An arginine sat on a strand beside a largely acidic patch of the HK97 family phage prohead protease from Clostridium perfringens, at the site chosen for a nanobody to engage. Every structure and binding outcome described here was predicted by computer, and none was measured.

Target sequence: MEIRKLEDGSIELFGYVNISERNSKLLHENGMRFREQIKKGAWKRAIERNDDIKLLLNHSWDKIYGSTNEDLRLYEDNIGARFSIRTNNEELIKHAENNDFKGLSFAFRCNDDEYINDKGYKLRYVKDMDVSEVSLLTVEPAYDGCLVEMRDKDGNALETRDYKLELEETREETQDFSIIEKEIEILKLKAI

Starting nanobody: QVQLQESGGGLVQAGGSLRLSCAGSGRTSSLAAMAWFRQAPGKEREFVSSIYLKSGNTVYRDSVKGRFTIARDNAANAVYLQMNSLKPEDTAVYYCAAREKFSDYGYWGQGTQVTVSS

Modelled complex:
Amino acid sequence: MEIRKLEDGSIELFGYVNISERNSKLLHENGMRFREQIKKGAWKRAIERNDDIKLLLNHSWDKIYGSTNEDLRLYEDNIGARFSIRTNNEELIKHAENNDFKGLSFAFRCNDDEYINDKGYKLRYVKDMDVSEVSLLTVEPAYDGCLVEMRDKDGNALETRDYKLELEETREETQDFSIIEKEIEILKLKAI
Amino acid sequence: QVQLQESGGGLVQAGGSLRLSCAGSGRTSSLAAMAWFRQAPGKEREFVSSIYLKSGNTVYRDSVKGRFTIARDNAANAVYLQMNSLKPEDTAVYYCAAREKFSDYGYWGQGTQVTVSS
Repeated sequence: MEIRKLEDGSIELFGYVNISERNSKLLHENGMRFREQIKKGAWKRAIERNDDIKLLLNHSWDKIYGSTNEDLRLYEDNIGARFSIRTNNEELIKHAENNDFKGLSFAFRCNDDEYINDKGYKLRYVKDMDVSEVSLLTVEPAYDGCLVEMRDKDGNALETRDYKLELEETREETQDFSIIEKEIEILKLKAI
Repeated sequence: QVQLQESGGGLVQAGGSLRLSCAGSGRTSSLAAMAWFRQAPGKEREFVSSIYLKSGNTVYRDSVKGRFTIARDNAANAVYLQMNSLKPEDTAVYYCAAREKFSDYGYWGQGTQVTVSS
């Protein structure tokens, strides 16, 4: 995750919430052990169906930092679900300055999936989903892809996937920071 | 195109108050945020305050917190800066600025002079 300070006191944060079509670590849910992929297109459709996906702290609806109808950009690229957030929220800025973020997460409702056997393990393909929030985490997940049971406001079960921030990927992102800034500058020029 | 027009500047004694206004016209429905910047003679332009037009979230430069209040009127496509307890250090040309989602501030007014006398 990368942080950039802006002239108006806002910050920008960048990262990936999820890598598409990559097997998760071994998950355990409802007495079943499986590995999981989010299929390409699932994020794109989820983002198109919900124009008000929220950025939260630790899955808490009392801690909304942004939304896709403001300065949260969320889109699917060839790697996965990428986010960027421009924010003037003082609490988020304080957490970023204190280096408090330990992970990233999203919560979803599965609309369509498929389980197959592959090399002795069950594989789950999540083919379609609804997403209401992505989260920044200040508590380190116990492991990548760990599950936290949640419910929406109507009591329907939600699935979560919490991911640690990794030191080696942070170093690579720092080394490639100039490339990322060039891409952002190109997008800003096209927005004129 | 978006055009911005500031008003409300003037001369005031230290400790006094002024209210700046910024009216937007043109294609304002695409704007995400509006802000006030200021520039004193011989100094770089500096951020004063901003507001998100949909959420109403605000940010203030530390030196103006508690003294300045930014507010919006989305029906009028306008923002206001209420400046209280003014100090000589607040003397500057104040600029209204606006930006679209995911963009830097690209729309700027002409500026309005604020002068705070001792």

That arginine was the target's Arg86 (both chains are numbered sequentially, without an antibody scheme). In the starting model, the binder's CDR3 formed salt bridges from Asp104 to target Arg86 and from Arg99 to target Asp71. CDR2 met the target loop carrying Asn69, Glu70 and Asp71, while the framework reached target Glu7, Asp8 and Glu90. This design was the first lead.

The first mutant changed valine 59 to alanine and arginine 99 to phenylalanine, and was a poorer predicted binder. The binder's Val59, in CDR2, had rested against target Asn88, and Arg99 had paired with target Asp71. Neither replacement could supply a charge, but the mutant had no reliable placement, so its contacts were unknown.

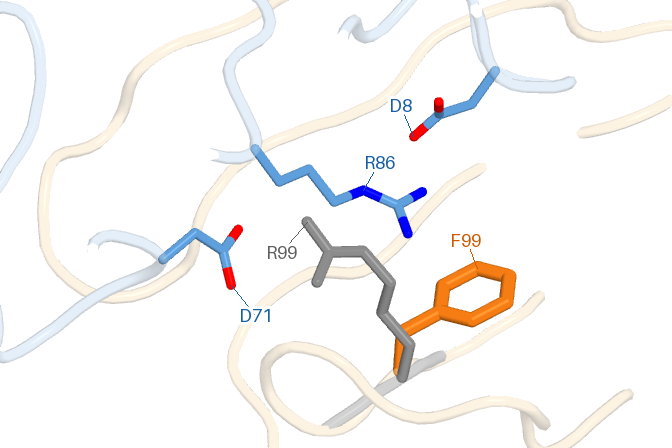
Arginine 99 to phenylalanine is overlaid on the earlier pose near Asp8, Asp71 and Arg86, with the old side chain gray, the new one orange and target residues blue. In every panel, a dashed line is a polar contact in that particular model; only those that persist from model to model count as bonds in the text.

Serine 55 to glutamine with arginine 99 to isoleucine was predicted to be harmful. Ser55 in CDR2 had hydrogen-bonded to target Glu70, a close fit that a longer side chain might disturb, and isoleucine could not pair with target Asp71. No convincing complex emerged to test either idea.

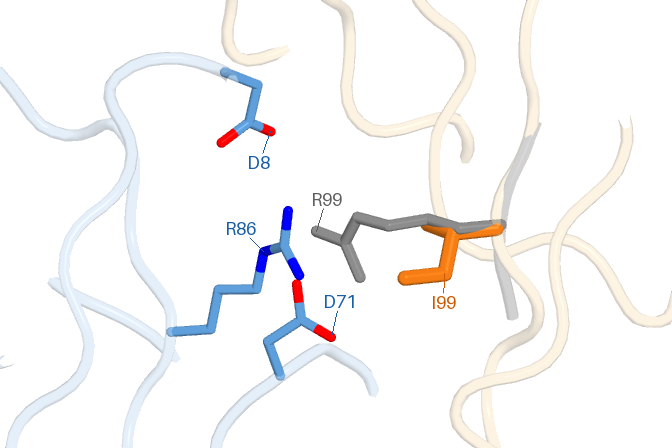
Arginine 99 to isoleucine is overlaid on the earlier pose near target Asp8, Asp71 and Arg86.

Changing lysine 101 to tyrosine and tyrosine 105 to isoleucine, both in CDR3, gave a predicted loss. Lys101 had hydrogen-bonded to the backbone of target Thr68 and lain along Asn69 and Glu70, while Tyr105 had touched target Asp8. Removing a positive charge beside an acidic loop may have mattered, though the mutant's position was uncertain.

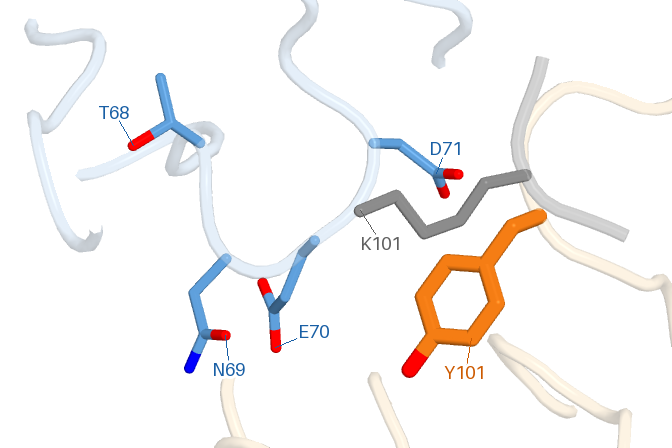
Lysine 101 to tyrosine is shown with target Thr68, Asn69, Glu70 and Asp71.

With arginine 99 to tyrosine and serine 103 to glutamate, predicted binding was weaker. Arg99's salt bridge was no longer possible, and Ser103 in CDR3 had made a backbone hydrogen bond with target Arg86. The model found no dependable arrangement, leaving the two effects unresolved.

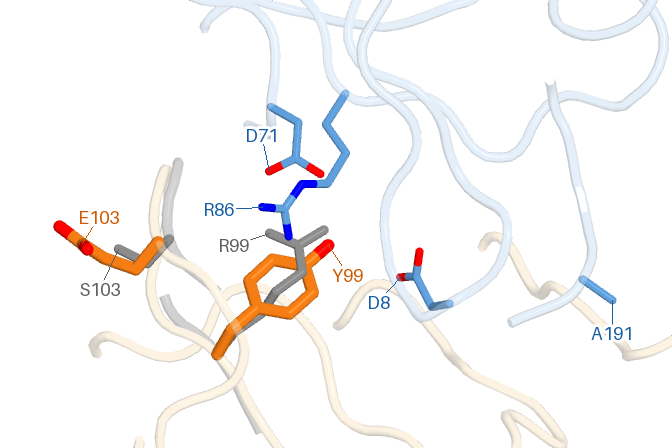
Arginine 99 to tyrosine and serine 103 to glutamate are shown with target Asp8, Asp71 and Arg86.

Tyrosine 52 to arginine plus arginine 99 to valine was expected to reduce affinity. Tyr52 in CDR2 had both packed against target Asp71 and hydrogen-bonded to it, so this mutant altered that aspartate's partners in two loops. The new arginine might have compensated, but no trustworthy pose appeared.

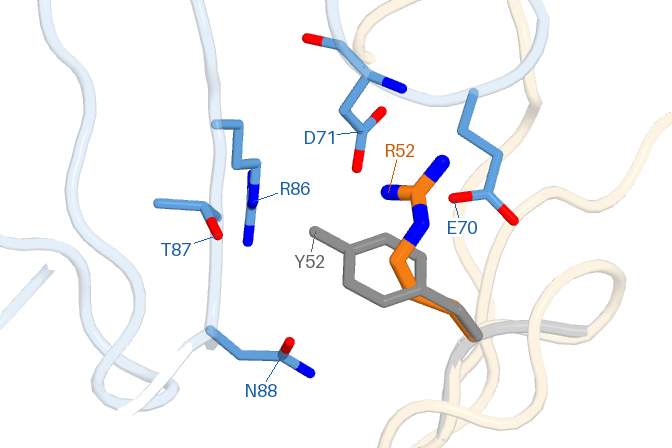
Tyrosine 52 to arginine is overlaid on the earlier pose near target Glu70, Asp71 and Arg86.

Asparagine 57 to arginine with serine 103 to arginine gave a predicted gain and became the current lead. Asn57 in CDR2 had lacked a steady partner, whereas Arg57 formed a salt bridge with target Glu70 and a hydrogen bond to the Ile64 backbone. Arg103 only grazed target Arg86. The nanobody also shifted, moving its Phe47 from target Asp8 to Asn88 and its Val59 onto Asn89. Arg57's reach and charge offered a plausible explanation, although neither mutation was tested alone.

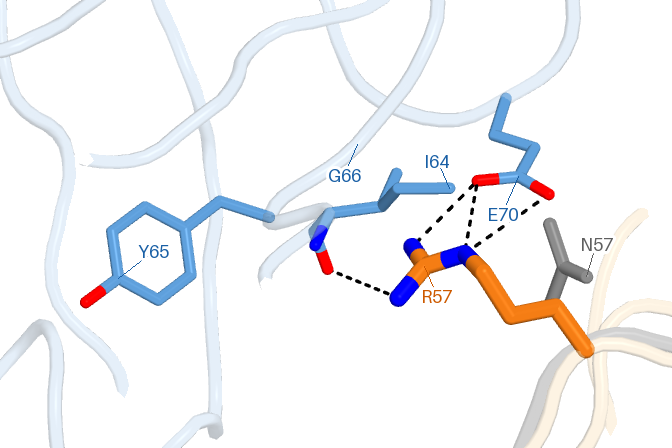
Asparagine 57 to arginine is shown with target Ile64, Tyr65, Gly66 and Glu70, the old binder overlaid on the new pose.

Arginine 99 to tyrosine together with aspartate 104 to glutamate was predicted to be harmful. The original residues had formed salt bridges with target Asp71 and Arg86, respectively. Glutamate kept its charge while tyrosine did not, which cast suspicion on position 99, but the mutant could not be placed with confidence.

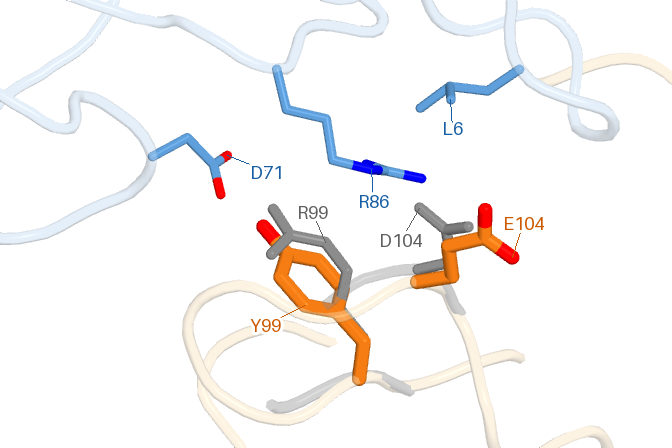
Aspartate 104 to glutamate and arginine 99 to tyrosine are overlaid on the earlier pose near target Leu6, Asp71 and Arg86.

Valine 59 to aspartate, made alone, produced a large predicted gain and was carried forward. Valine had merely leaned on target Asn89; aspartate hydrogen-bonded to it and also touched Asn88. A carboxylate can accept a hydrogen bond from an asparagine amide, which probably suited this polar loop. Elsewhere, the binder's Arg57 gained a salt bridge to target Asp71 as Arg99 lost its own, so that original pairing appeared dispensable.

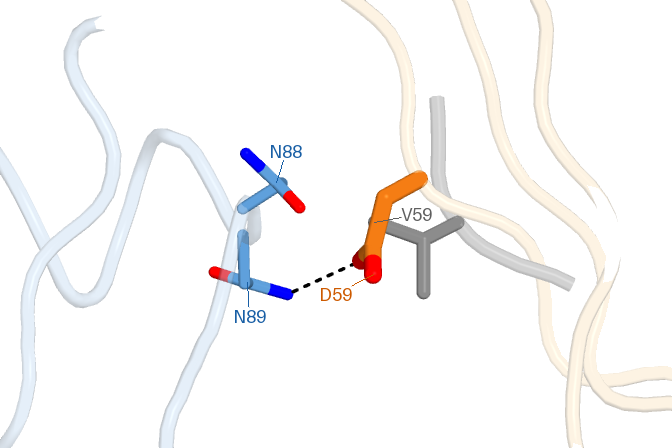
Valine 59 to aspartate is shown with target Asn88 and Asn89.

Aspartate 104 to glutamate with tyrosine 105 to tryptophan was expected to enhance affinity, and both joined the current lead. Tyr105 had only brushed target Arg86 and Asn88, but Trp105 hydrogen-bonded to Asn88. Glu104 lost the salt bridge to Arg86, while the binder's Phe102 gained a backbone hydrogen bond with that arginine. The new hydrogen bonds may have outweighed the lost charge pair.

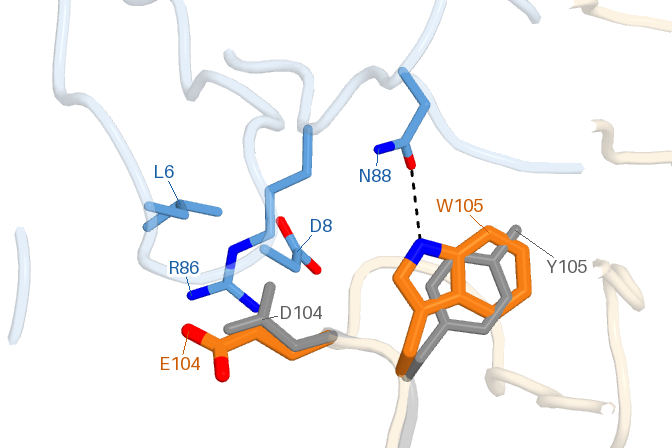
Aspartate 104 to glutamate and tyrosine 105 to tryptophan are shown with target Arg86 and Asn88, the old binder overlaid on the new pose.

Predicted binding was weaker after serine 55 to glutamate and arginine 99 to lysine. Glu55 kept a backbone hydrogen bond with target Glu70 and gained bonds to the target's Lys54 and Asn69, but placed its negative charge near Asp52 and Glu70. Arg99 had by then been hydrogen-bonding to the backbone of target Arg86, a residue that lysine scarcely reached. Repulsion, the missing bond or both could have been responsible.

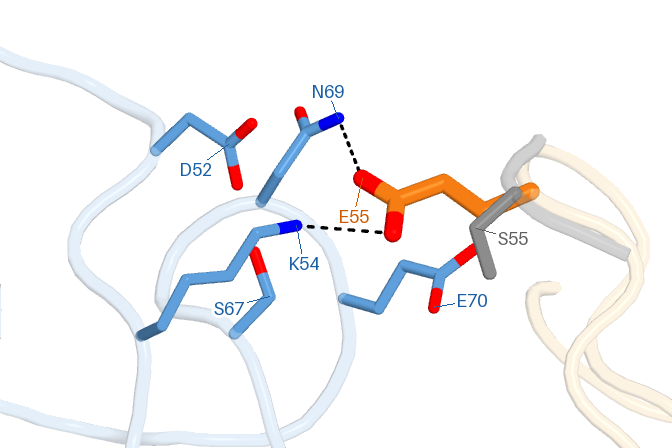
Serine 55 to glutamate is shown with target Asp52, Lys54, Asn69 and Glu70.

Arginine 99 to aspartate with glutamate 104 to leucine made a poorer predicted binder. Asp99 had no lasting target contact, and Leu104, like the glutamate before it, only skimmed target Arg86. The backbone hydrogen bond between the binder's Phe102 and Arg86 also disappeared, suggesting that CDR3's hold on this strand had loosened.

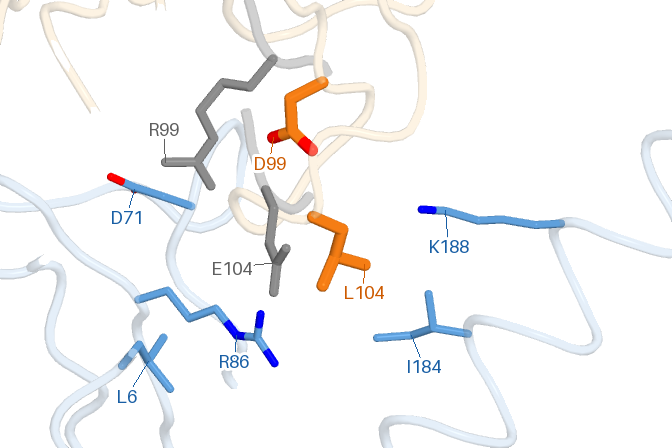
Glutamate 104 to leucine and arginine 99 to aspartate are shown with target Leu6, Asp71 and Arg86.

Arginine 99 to glutamate and phenylalanine 102 to tyrosine brought a large predicted loss. Glu99 exchanged the hydrogen bond to the target Arg86 backbone for a salt bridge with its side chain. Tyr102 still packed against target Asp71, Leu72 and Arg73, but hydrogen-bonded to the Thr68 backbone and lost the bond to Arg86. These reasonable-looking contacts did not explain the size of the drop.

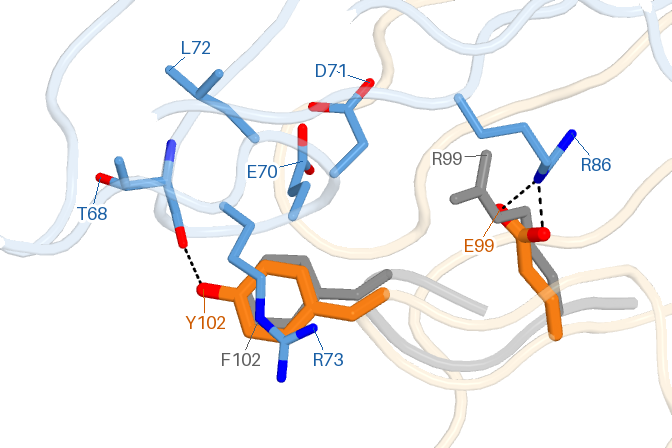
Phenylalanine 102 to tyrosine and arginine 99 to glutamate are shown with target Thr68, Asp71, Leu72, Arg73 and Arg86.

Tyrosine 52 to leucine with arginine 103 to leucine was expected to reduce affinity. Leu52 still touched target Glu70 but lost tyrosine's packing and hydrogen bond with Asp71, and position 103 remained marginal. The binder's Arg57 and Arg99 also lost their bonds to the target backbone. Tyrosine's ring and hydroxyl may therefore have helped seat the neighbouring residues.

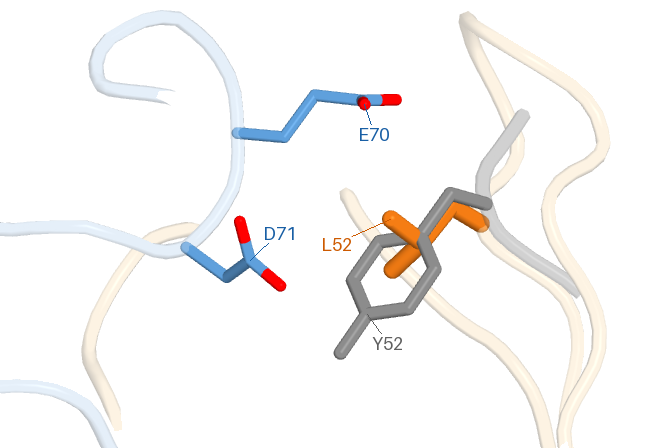
Tyrosine 52 to leucine is shown with target Glu70 and Asp71.

Lysine 54 to tryptophan with arginine 103 to glutamate was predicted to be helpful and became the current lead. In CDR2, Lys54 had touched only target Asn69, whereas the broad tryptophan ring also covered Asp52 and Glu70. Glu103 replaced a glancing contact with a salt bridge to target Arg73. Either could have contributed. Glutamate 103 had also appeared in an earlier predicted loss, so its context evidently mattered.

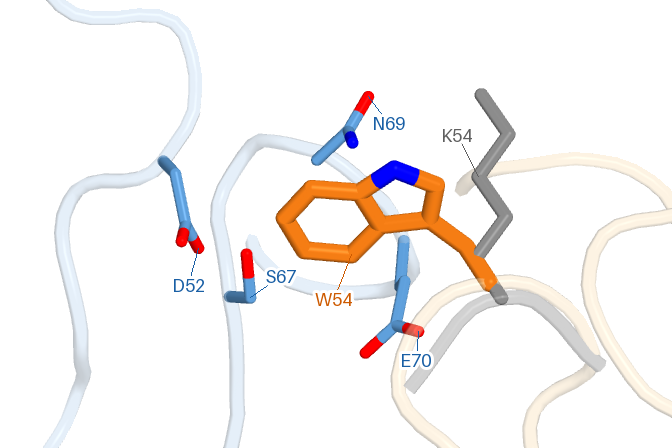
Lysine 54 to tryptophan is shown with target Asp52, Ser67, Asn69 and Glu70.

After tryptophan 54 to phenylalanine and arginine 57 to tryptophan, predicted binding was much weaker. Arg57 had lain against target Ile64 and Gly66, hydrogen-bonded to the Tyr65 backbone and paired with Glu70 and Asp71. Tryptophan could not reproduce those salt bridges, and Phe54 offered a smaller ring. Both were plausible causes, but no credible complex was obtained.

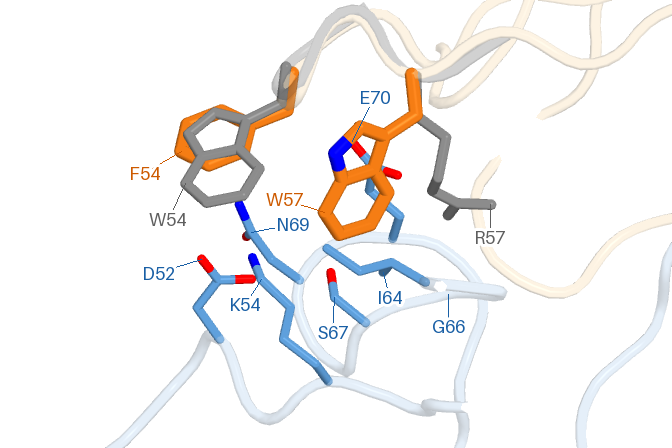
Arginine 57 to tryptophan and tryptophan 54 to phenylalanine are shown with target Asp52, Ile64, Gly66, Asn69 and Glu70.

The best design overall carried Trp54, Arg57, Asp59, Glu103, Glu104 and Trp105. It was a far better predicted binder than the start, with a confidently modelled interface in which Glu104 formed a salt bridge to target Arg86.

Final nanobody: QVQLQESGGGLVQAGGSLRLSCAGSGRTSSLAAMAWFRQAPGKEREFVSSIYLWSGRTDYRDSVKGRFTIARDNAANAVYLQMNSLKPEDTAVYYCAAREKFEEWGYWGQGTQVTVSS

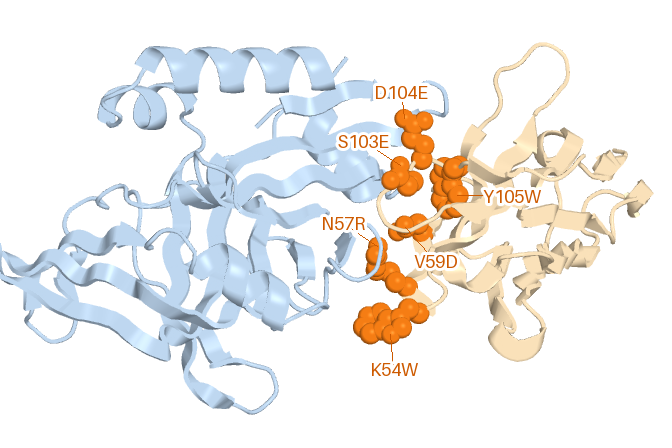
The final complex is shown with the target pale blue, the binder pale orange and side chains that differ from the start as orange spheres.

The predictions favored a binder that met the target's acidic Glu70 and Asp71 with a long positive side chain at 57, a tyrosine at 52 and a small hydroxyl-bearing residue at 55. Around them, they favored Trp54 and Lys101 against target Asn69 and Glu70, and Phe102 across Glu70 to Arg73. The target's asparagines were best served by hydrogen-bonding partners: Asp59 for Asn89, the only mutation tested alone, and Trp105 for Asn88. Acidic residues at 103 and 104 complemented target Arg73 and Arg86.

The main thing to avoid was replacing the binder's Arg99, which ended up bonded to the target Arg86 backbone. Every mutant lacking it was a predicted loss, although each carried a second mutation. With the same caution, the predictions argued against an acid at 55, a hydroxyl on the ring at 102, and giving up Tyr52 or Arg57 beside the acidic loop.